The target was a STAS domain-containing protein from Streptomyces.

Target sequence: MTSPAFQDSGPGSLPVITPRGEFDYQTVPLLQTQIDAAVATHKGLILDASDITFTDSMFLTMLLATHQRSVLRIVNPSPRLARLLSLYGVDQVLHTYPTLHAAHAACRPASDPGL

Starting nanobody (VHH), numbered sequentially along the chain: QWQLVESGGGLVQAGGSLRLSCTASGFTFSDYVNAWYRQTAGNEREWVAFIFLGGITVYAKSVKGRFTISRDNAKNTVYLQMNSLKPEDTAVYYCATPEDSFSDDDIFHYWGQGTPVTVSS

Predicted structure:
């Protein structure tokens, strides 16, 4: 029985969630539902933050909680979000990347002969 | 009126320990992110530790493994346990609590008066 060729795809890859707009106590729960679904079926996710326009401490708490229980990679936070992460010291904990390509490359398994 | 009162500072020899306390009045600490900052002579305040909603903690690299932030909700008090103290930990220590709004660049509106800590070699 031949193994499927799912290198870099399928259950071993990180799904991408691309939230848009403002995230606060009213809207964070909806995003939390998407994140929970991704973590339930994969080891984590990539969060593309390019289109996030507003966040608060509840959003940061969600990111930290997600990081504690899964692989979380954050792509292209706006200058405002990046500053907020820095002000809370959260940038020393969370993994951020400038592009989606960079975030995917960081999760690539080692290309050892013994795959 | 909202107030934060720090205590527990003092003089200690290198390698020693201190526990700082910060008690809030007029508001409930557990509704907010809480922080300890410190300021050495001639420098800006720098963050030391944060405790987030639900108890998640973040530490500055210079103190990680030596300092522990914790919160006692029944006493409305945040602590900083400082172990293995070094002379470079000498500073005035401040607690801070941000206003939890639809946030902006200004995340801390309430600061204590500060409690001085001196670590002698």
């Amino acid at each position: 029985m031949t193994s499927p060729a799912f290198q870099d795809s399928g259950p071993g890859s990180l799904p991408v969630i691309t939230p848009r707009g403002e995230f606060d106590y009213q809207t964070v729960p909806l995003l939390q539902t998407q994140i929970d679904a991704a973590v339930a079926t994969h080891k984590g996710l990539i969060l593309d933050a390019s289109d996030i326009t507003f966040t608060d401490s509840m959003f940061l708490t969600m990111l930290l909680a997600t990081h504690q229980r899964s692989v979380l990679r954050i792509v292209n936070p706006s200058p405002r979000l990046a500053r907020l992460l820095s002000l809370y010291g959260v940038d020393q904990v969370l993994h951020t990347y400038p592009t989606l390509h960079a975030a995917h490359a960081a999760c690539r398994p080692a290309s050892d002969p013994g795959l | 009126q909202w107030q934060l009162v720090e205590s527990g500072g003092g003089l200690v020899q290198a390698g020693g320990s201190l526990r700082l306390s910060c008690t809030a009045s007029g508001f409930t600490f557990s509704d907010y992110v809480n922080a300890w900052y410190r300021q050495t002579a001639g420098n800006e305040r720098e963050w030391v530790a944060f405790i987030f909603l639900g108890g998640i903690t973040v530490y500055a690299k210079s103190v990680k493994g030596r300092f522990t932030i914790s919160r006692d909700n029944a006493k409305n008090t945040v602590y900083l346990q400082m172990n293995s103290l070094k002379p470079e930990d000498t500073a005035v220590y401040y607690c801070a609590t941000p206003e939890d709004s639809f946030s902006d660049d200004d995340i801390f509106h309430y600061w204590g008066q500060g409690t001085p800590v001196t670590v002698s070699s």

All structures and effects on binding described here were computational predictions, not measurements.

## Mutant I56S

The I56S swap replaced a binder CDR2 isoleucine that lay against target Leu64, Ala65 and Gln68. Predicted binding was weaker than for the starting design, which remained the reference. Serine kept the Leu64 contact and hydrogen-bonded to Gln68, but no longer reached Ala65, and binder Asp104 lost its salt bridge to target Arg80. The new bond probably did not repay the loss of nonpolar surface against this helix.

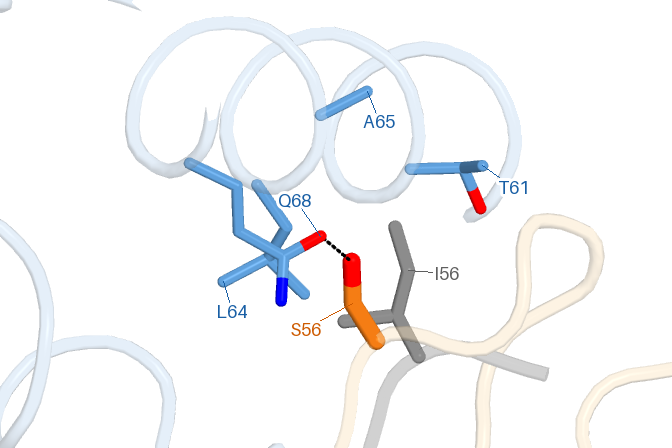
I56S, with the old side chain in gray, the new one in orange, and target Thr61, Leu64, Ala65 and Gln68 in blue. Only one of the repeated predictions is pictured each time, with dashes for its possible hydrogen bonds; the text follows the consensus of the predictions, so the two can differ.

## Mutant D100G

D100G removed the side chain of Asp100 in the binder's CDR3, which had no consistent contact with the target. The swap was predicted to be tolerated but was not kept. Glycine also found no partner, although binder Pro98 gained contact with target Tyr88. The aspartate apparently contributed little at this stage.

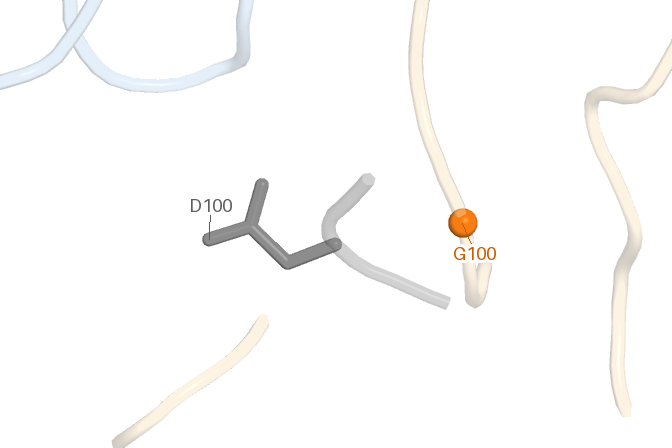
D100G, with the old binder superposed on the new pose and no target residue near enough to draw.

## Mutant D105E

Binder Asp105, in CDR3, only grazed target Arg83 before D105E lengthened it by one methylene. The predicted effect was positive, and this mutant became the reference. Glu105 itself made no persistent contact. Elsewhere, binder Phe52 reached target Leu60 and binder Pro98 met target Tyr88, while the salt bridge from binder Asp104 disappeared. The benefit may have been indirect, as the contacts offered no clear explanation.

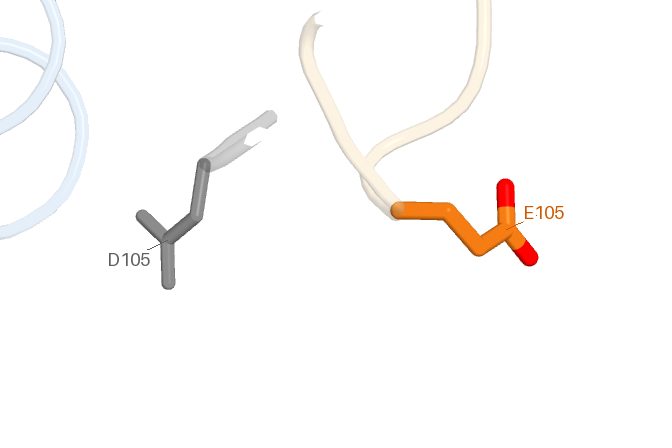
D105E, with the old binder superposed on the new pose and no target residue within drawing range.

## Mutant F50Y

F50Y added a hydroxyl to binder Phe50, a CDR2 residue resting on target Tyr88. The swap was predicted to be damaging. Tyr50 retained that contact and hydrogen-bonded to the backbone of target Leu87, but binder Trp47 and Pro98 lost their contacts with target Gln92 and Tyr88, respectively. Accommodating the hydroxyl may have disturbed the surrounding packing.

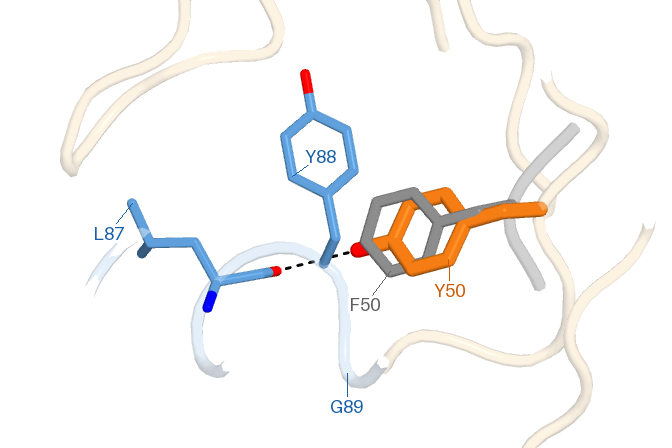
F50Y beside target Leu87, Tyr88 and Gly89.

## Mutant L53N

L53N placed a polar amide at binder Leu53, which touched target Ser57 and Met58 from CDR2. The predicted effect was negative. Asparagine only brushed target Ser57 and Thr61, suggesting that leucine had supplied useful hydrophobic contact.

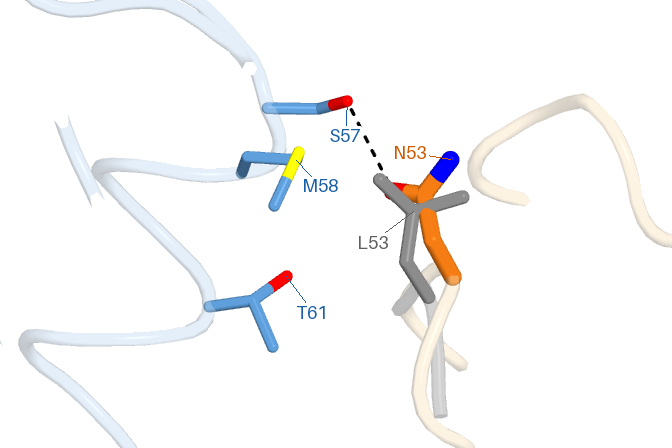
L53N with target Ser57, Met58 and Thr61.

## Mutant V58F

Binder Val58, in CDR2, sat against target Leu64, and V58F enlarged it to an aromatic residue. Predicted binding was much weaker, and the mutant could not be placed reliably on the target. The ring was probably too large for the space available.

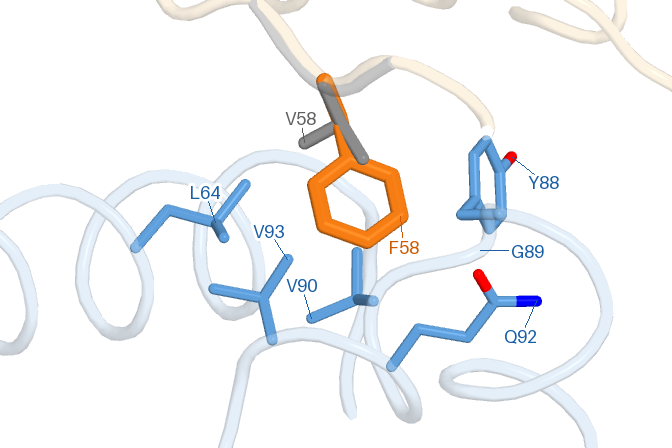
V58F overlaid on the earlier pose, with target Leu64, Tyr88, Gly89, Val90, Gln92 and Val93.

## Mutant D104E

D104E extended binder Asp104, a CDR3 residue with no stable target contact in the reference. The predicted effect was neutral, and aspartate was retained. Glu104 formed a hydrogen bond to target Arg83 through its backbone, so the longer side chain apparently added little.

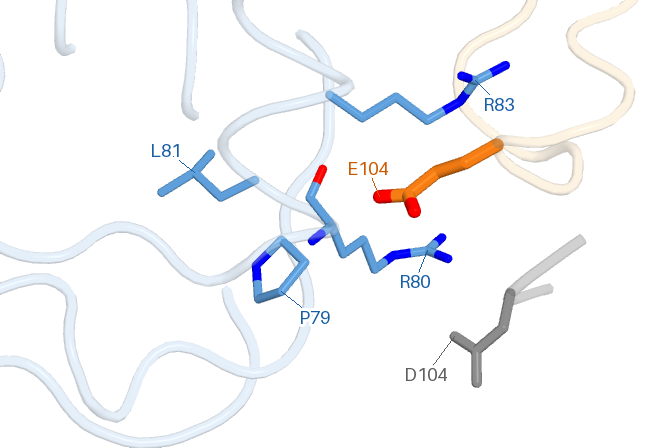
D104E near target Pro79, Arg80, Leu81 and Arg83, with the old binder superposed on the new pose.

## Mutant F50I

F50I exchanged the binder's Phe50 ring, which contacted target Tyr88, for a branched aliphatic side chain. This was predicted to be severely damaging, and no dependable binding pose emerged. Together with F50Y, the result suggested that the site favored an aromatic ring without a polar tip.

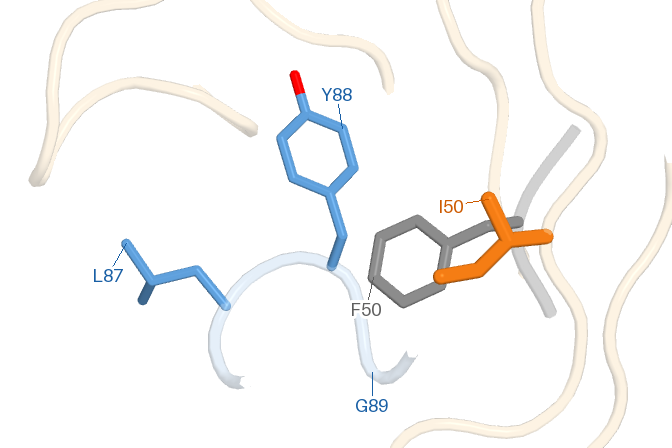
F50I beside target Leu87, Tyr88 and Gly89.

## Mutant P98I

P98I replaced a proline in the binder's CDR3 that leaned on target Tyr88. The swap was predicted to be advantageous and joined D105E in the reference. Ile98 still touched Tyr88, and the backbone of binder Asp100 gained a hydrogen bond to target Arg80, although binder Leu53 and Ile107 lost contact with target Met58 and Tyr88, respectively. Isoleucine may have let the loop settle differently while preserving a close nonpolar fit.

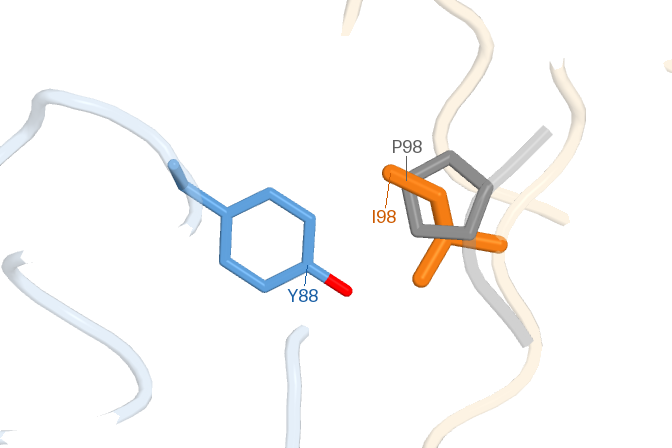
P98I next to target Tyr88.

## Mutant I98H

I98H introduced a polar ring where binder Ile98 met target Tyr88. The predicted effect was strongly negative. Histidine both touched and hydrogen-bonded to Tyr88, but binder Asp100 lost its hydrogen bonds to target Arg80 and Tyr88, and binder Ile107 parted from target Leu84. The new bond seemingly came at the expense of the surrounding loop's fit.

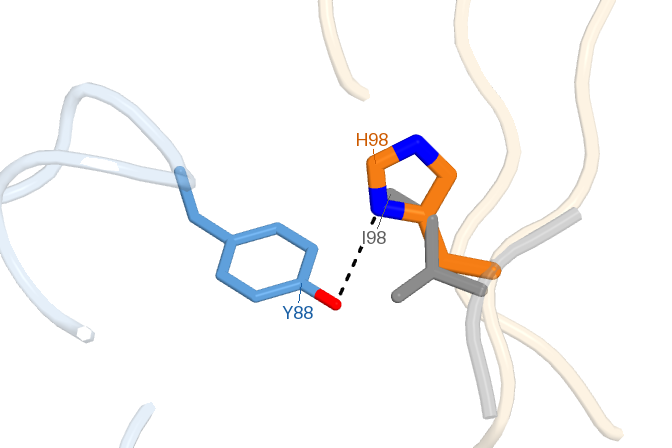
I98H next to target Tyr88.

## Mutant I98M

I98M made binder Ile98, the same neighbor of target Tyr88, longer and unbranched. Predicted binding weakened. Methionine maintained the contact, but the backbone bond from binder Asp100 to target Arg80 was lost. Hydrophobicity alone appeared insufficient, perhaps because a flexible chain supported the loop less well.

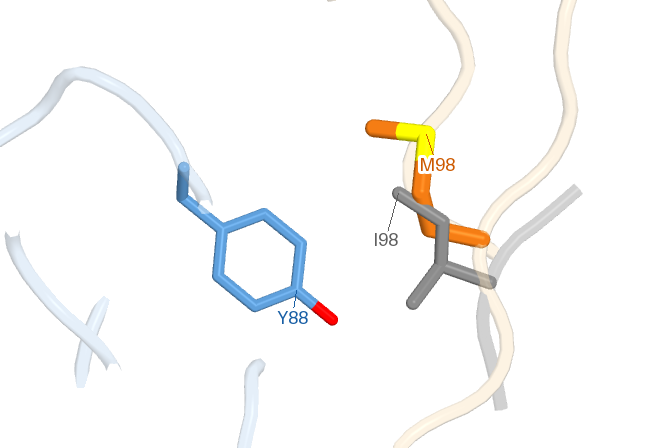
I98M next to target Tyr88.

## Mutant I98F

I98F substituted a bulky nonpolar ring for binder Ile98 against target Tyr88. It was predicted to be highly damaging, so isoleucine stayed. Phe98 touched target Leu87 as well as Tyr88, and binder Phe102 reached target Phe54, yet binder Asp100 lost its bonds to target Arg80 and Tyr88. All three replacements for isoleucine broke the Arg80 bond, suggesting that its compact, β-branched shape helped position CDR3.

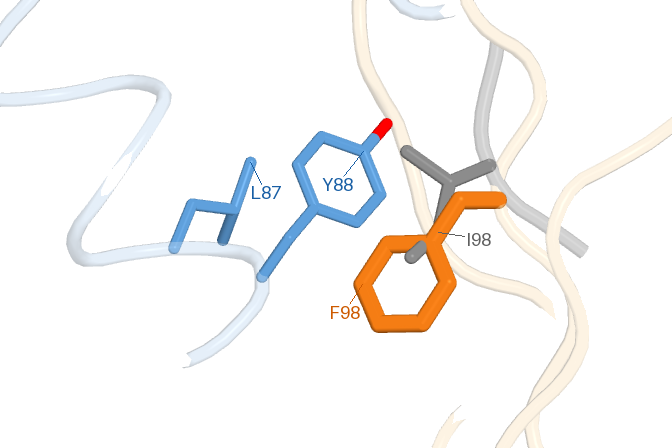
I98F with target Leu87 and Tyr88.

## Mutant S103R

S103R put a long, positively charged side chain at binder Ser103, a CDR3 residue without a regular target partner. Predicted binding was stronger, and the swap was carried forward with D105E and P98I. Arginine lay against target Glu22 and Phe54 and formed salt bridges with Glu22 and Asp24, while binder Glu105 gained one with target Arg80. The gain likely came from reaching an acidic patch that serine could not engage.

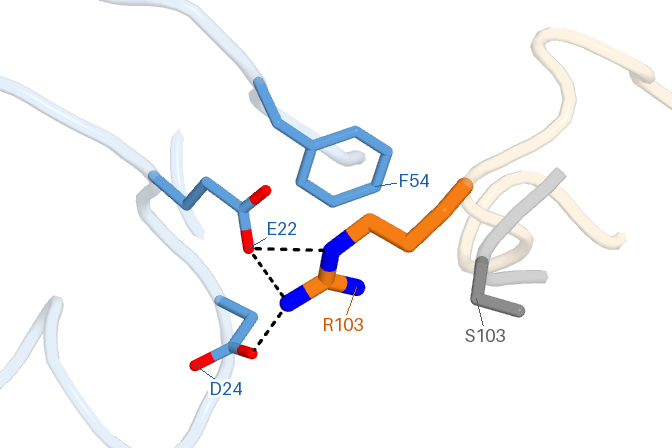
S103R with target Glu22, Asp24 and Phe54.

## Mutant D100S

D100S shortened and neutralized binder Asp100, which now sat against target Asp56 and Ser57 and hydrogen-bonded to Ser57, Tyr88 and, through its own backbone, Arg80. The swap was predicted to be very damaging, despite removing a negative charge beside Asp56. Serine only skimmed Ser57 and Tyr88. Binder Arg103 lost its packing against target Glu22, and binder Glu105 its backbone bond to target Arg83, though binder Val58 gained contact with target Gly89. The aspartate's hydrogen bonds probably outweighed any repulsion, and D100G had presumably been tolerated because this network had not yet formed.

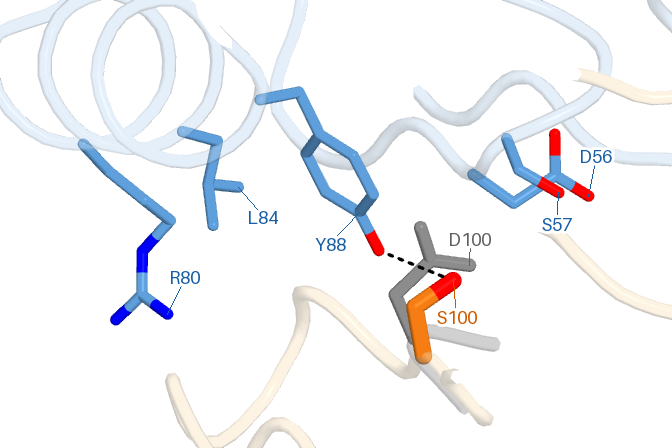
D100S among target Asp56, Ser57, Arg80, Leu84 and Tyr88.

## Mutant F102L

F102L trimmed binder Phe102, a CDR3 residue in marginal contact with target Phe54 and Arg80. Predicted binding was essentially unchanged, and the reference stood. Leucine made the same glancing contacts, although binder Glu105 lost its salt bridge to Arg80. The ring appeared dispensable at this peripheral position.

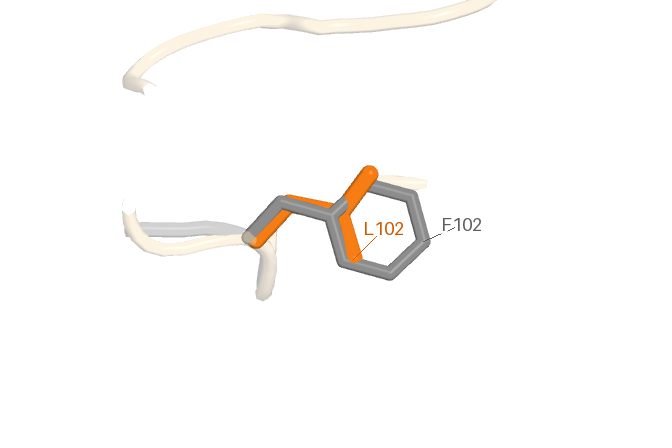
F102L, with no target residue close enough to be shown.

## Mutant F52L

F52L removed the ring of binder Phe52, which nestled among target Leu60, Leu64, Tyr88 and Val90 from CDR2. The predicted effect was sharply negative, and the binder's placement became uncertain. Leucine probably lacked the size and flat surface needed to span this hydrophobic patch.

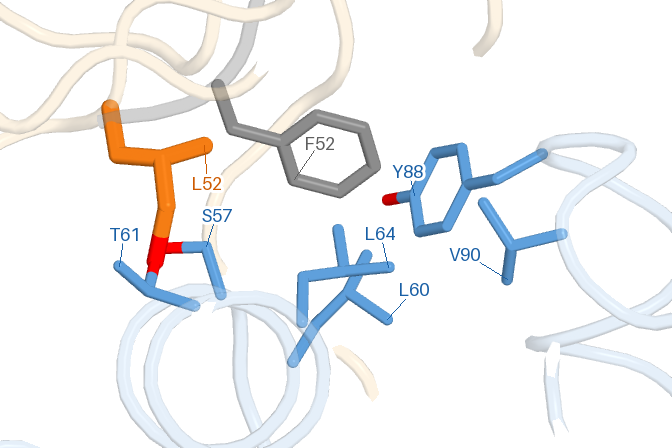
F52L among target Ser57, Leu60, Thr61, Leu64, Tyr88 and Val90.

## Final design and target preferences

The best design combined P98I, S103R and D105E. Its interface was modelled with confidence, and its predicted binding was much stronger than that of the starting nanobody.

Final sequence: QWQLVESGGGLVQAGGSLRLSCTASGFTFSDYVNAWYRQTAGNEREWVAFIFLGGITVYAKSVKGRFTISRDNAKNTVYLQMNSLKPEDTAVYYCATIEDSFRDEDIFHYWGQGTPVTVSS

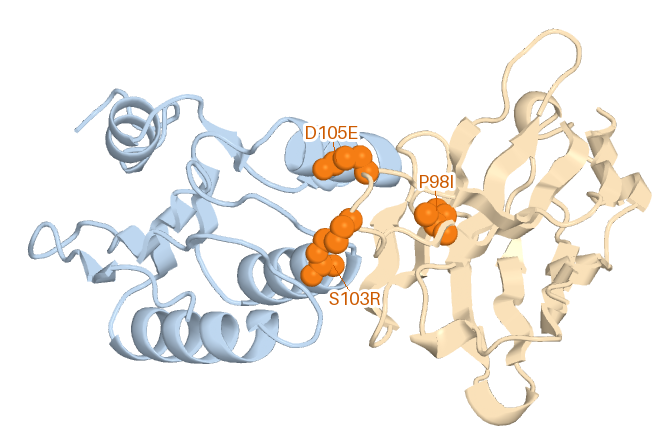
The final complex, with the target in pale blue, the binder in pale orange and side chains that differ from the start as orange spheres.

The predictions favored a closely fitted hydrophobic core around target Tyr88 and Leu64. On the binder, this meant phenylalanine at positions 50 and 52, isoleucine at 98, nonpolar side chains at 53 and 56, and a small residue such as valine at 58. Binder Val33, Trp47 and Ile107 also lined the interface but were not varied.

Beside that core, the predictions favored polar contacts from CDR3: Asp100 hydrogen-bonding to target Ser57, Arg80 and Tyr88, Arg103 pairing with target Glu22 and Asp24, and Glu105 pairing with target Arg80 and Arg83. Binder positions 102 and 104 accepted conservative swaps. The predictions disfavored removing the core's aromatic rings, adding rings at 58 or 98, trading nonpolar fit for a single hydrogen bond, and replacing Asp100 once its network was in place.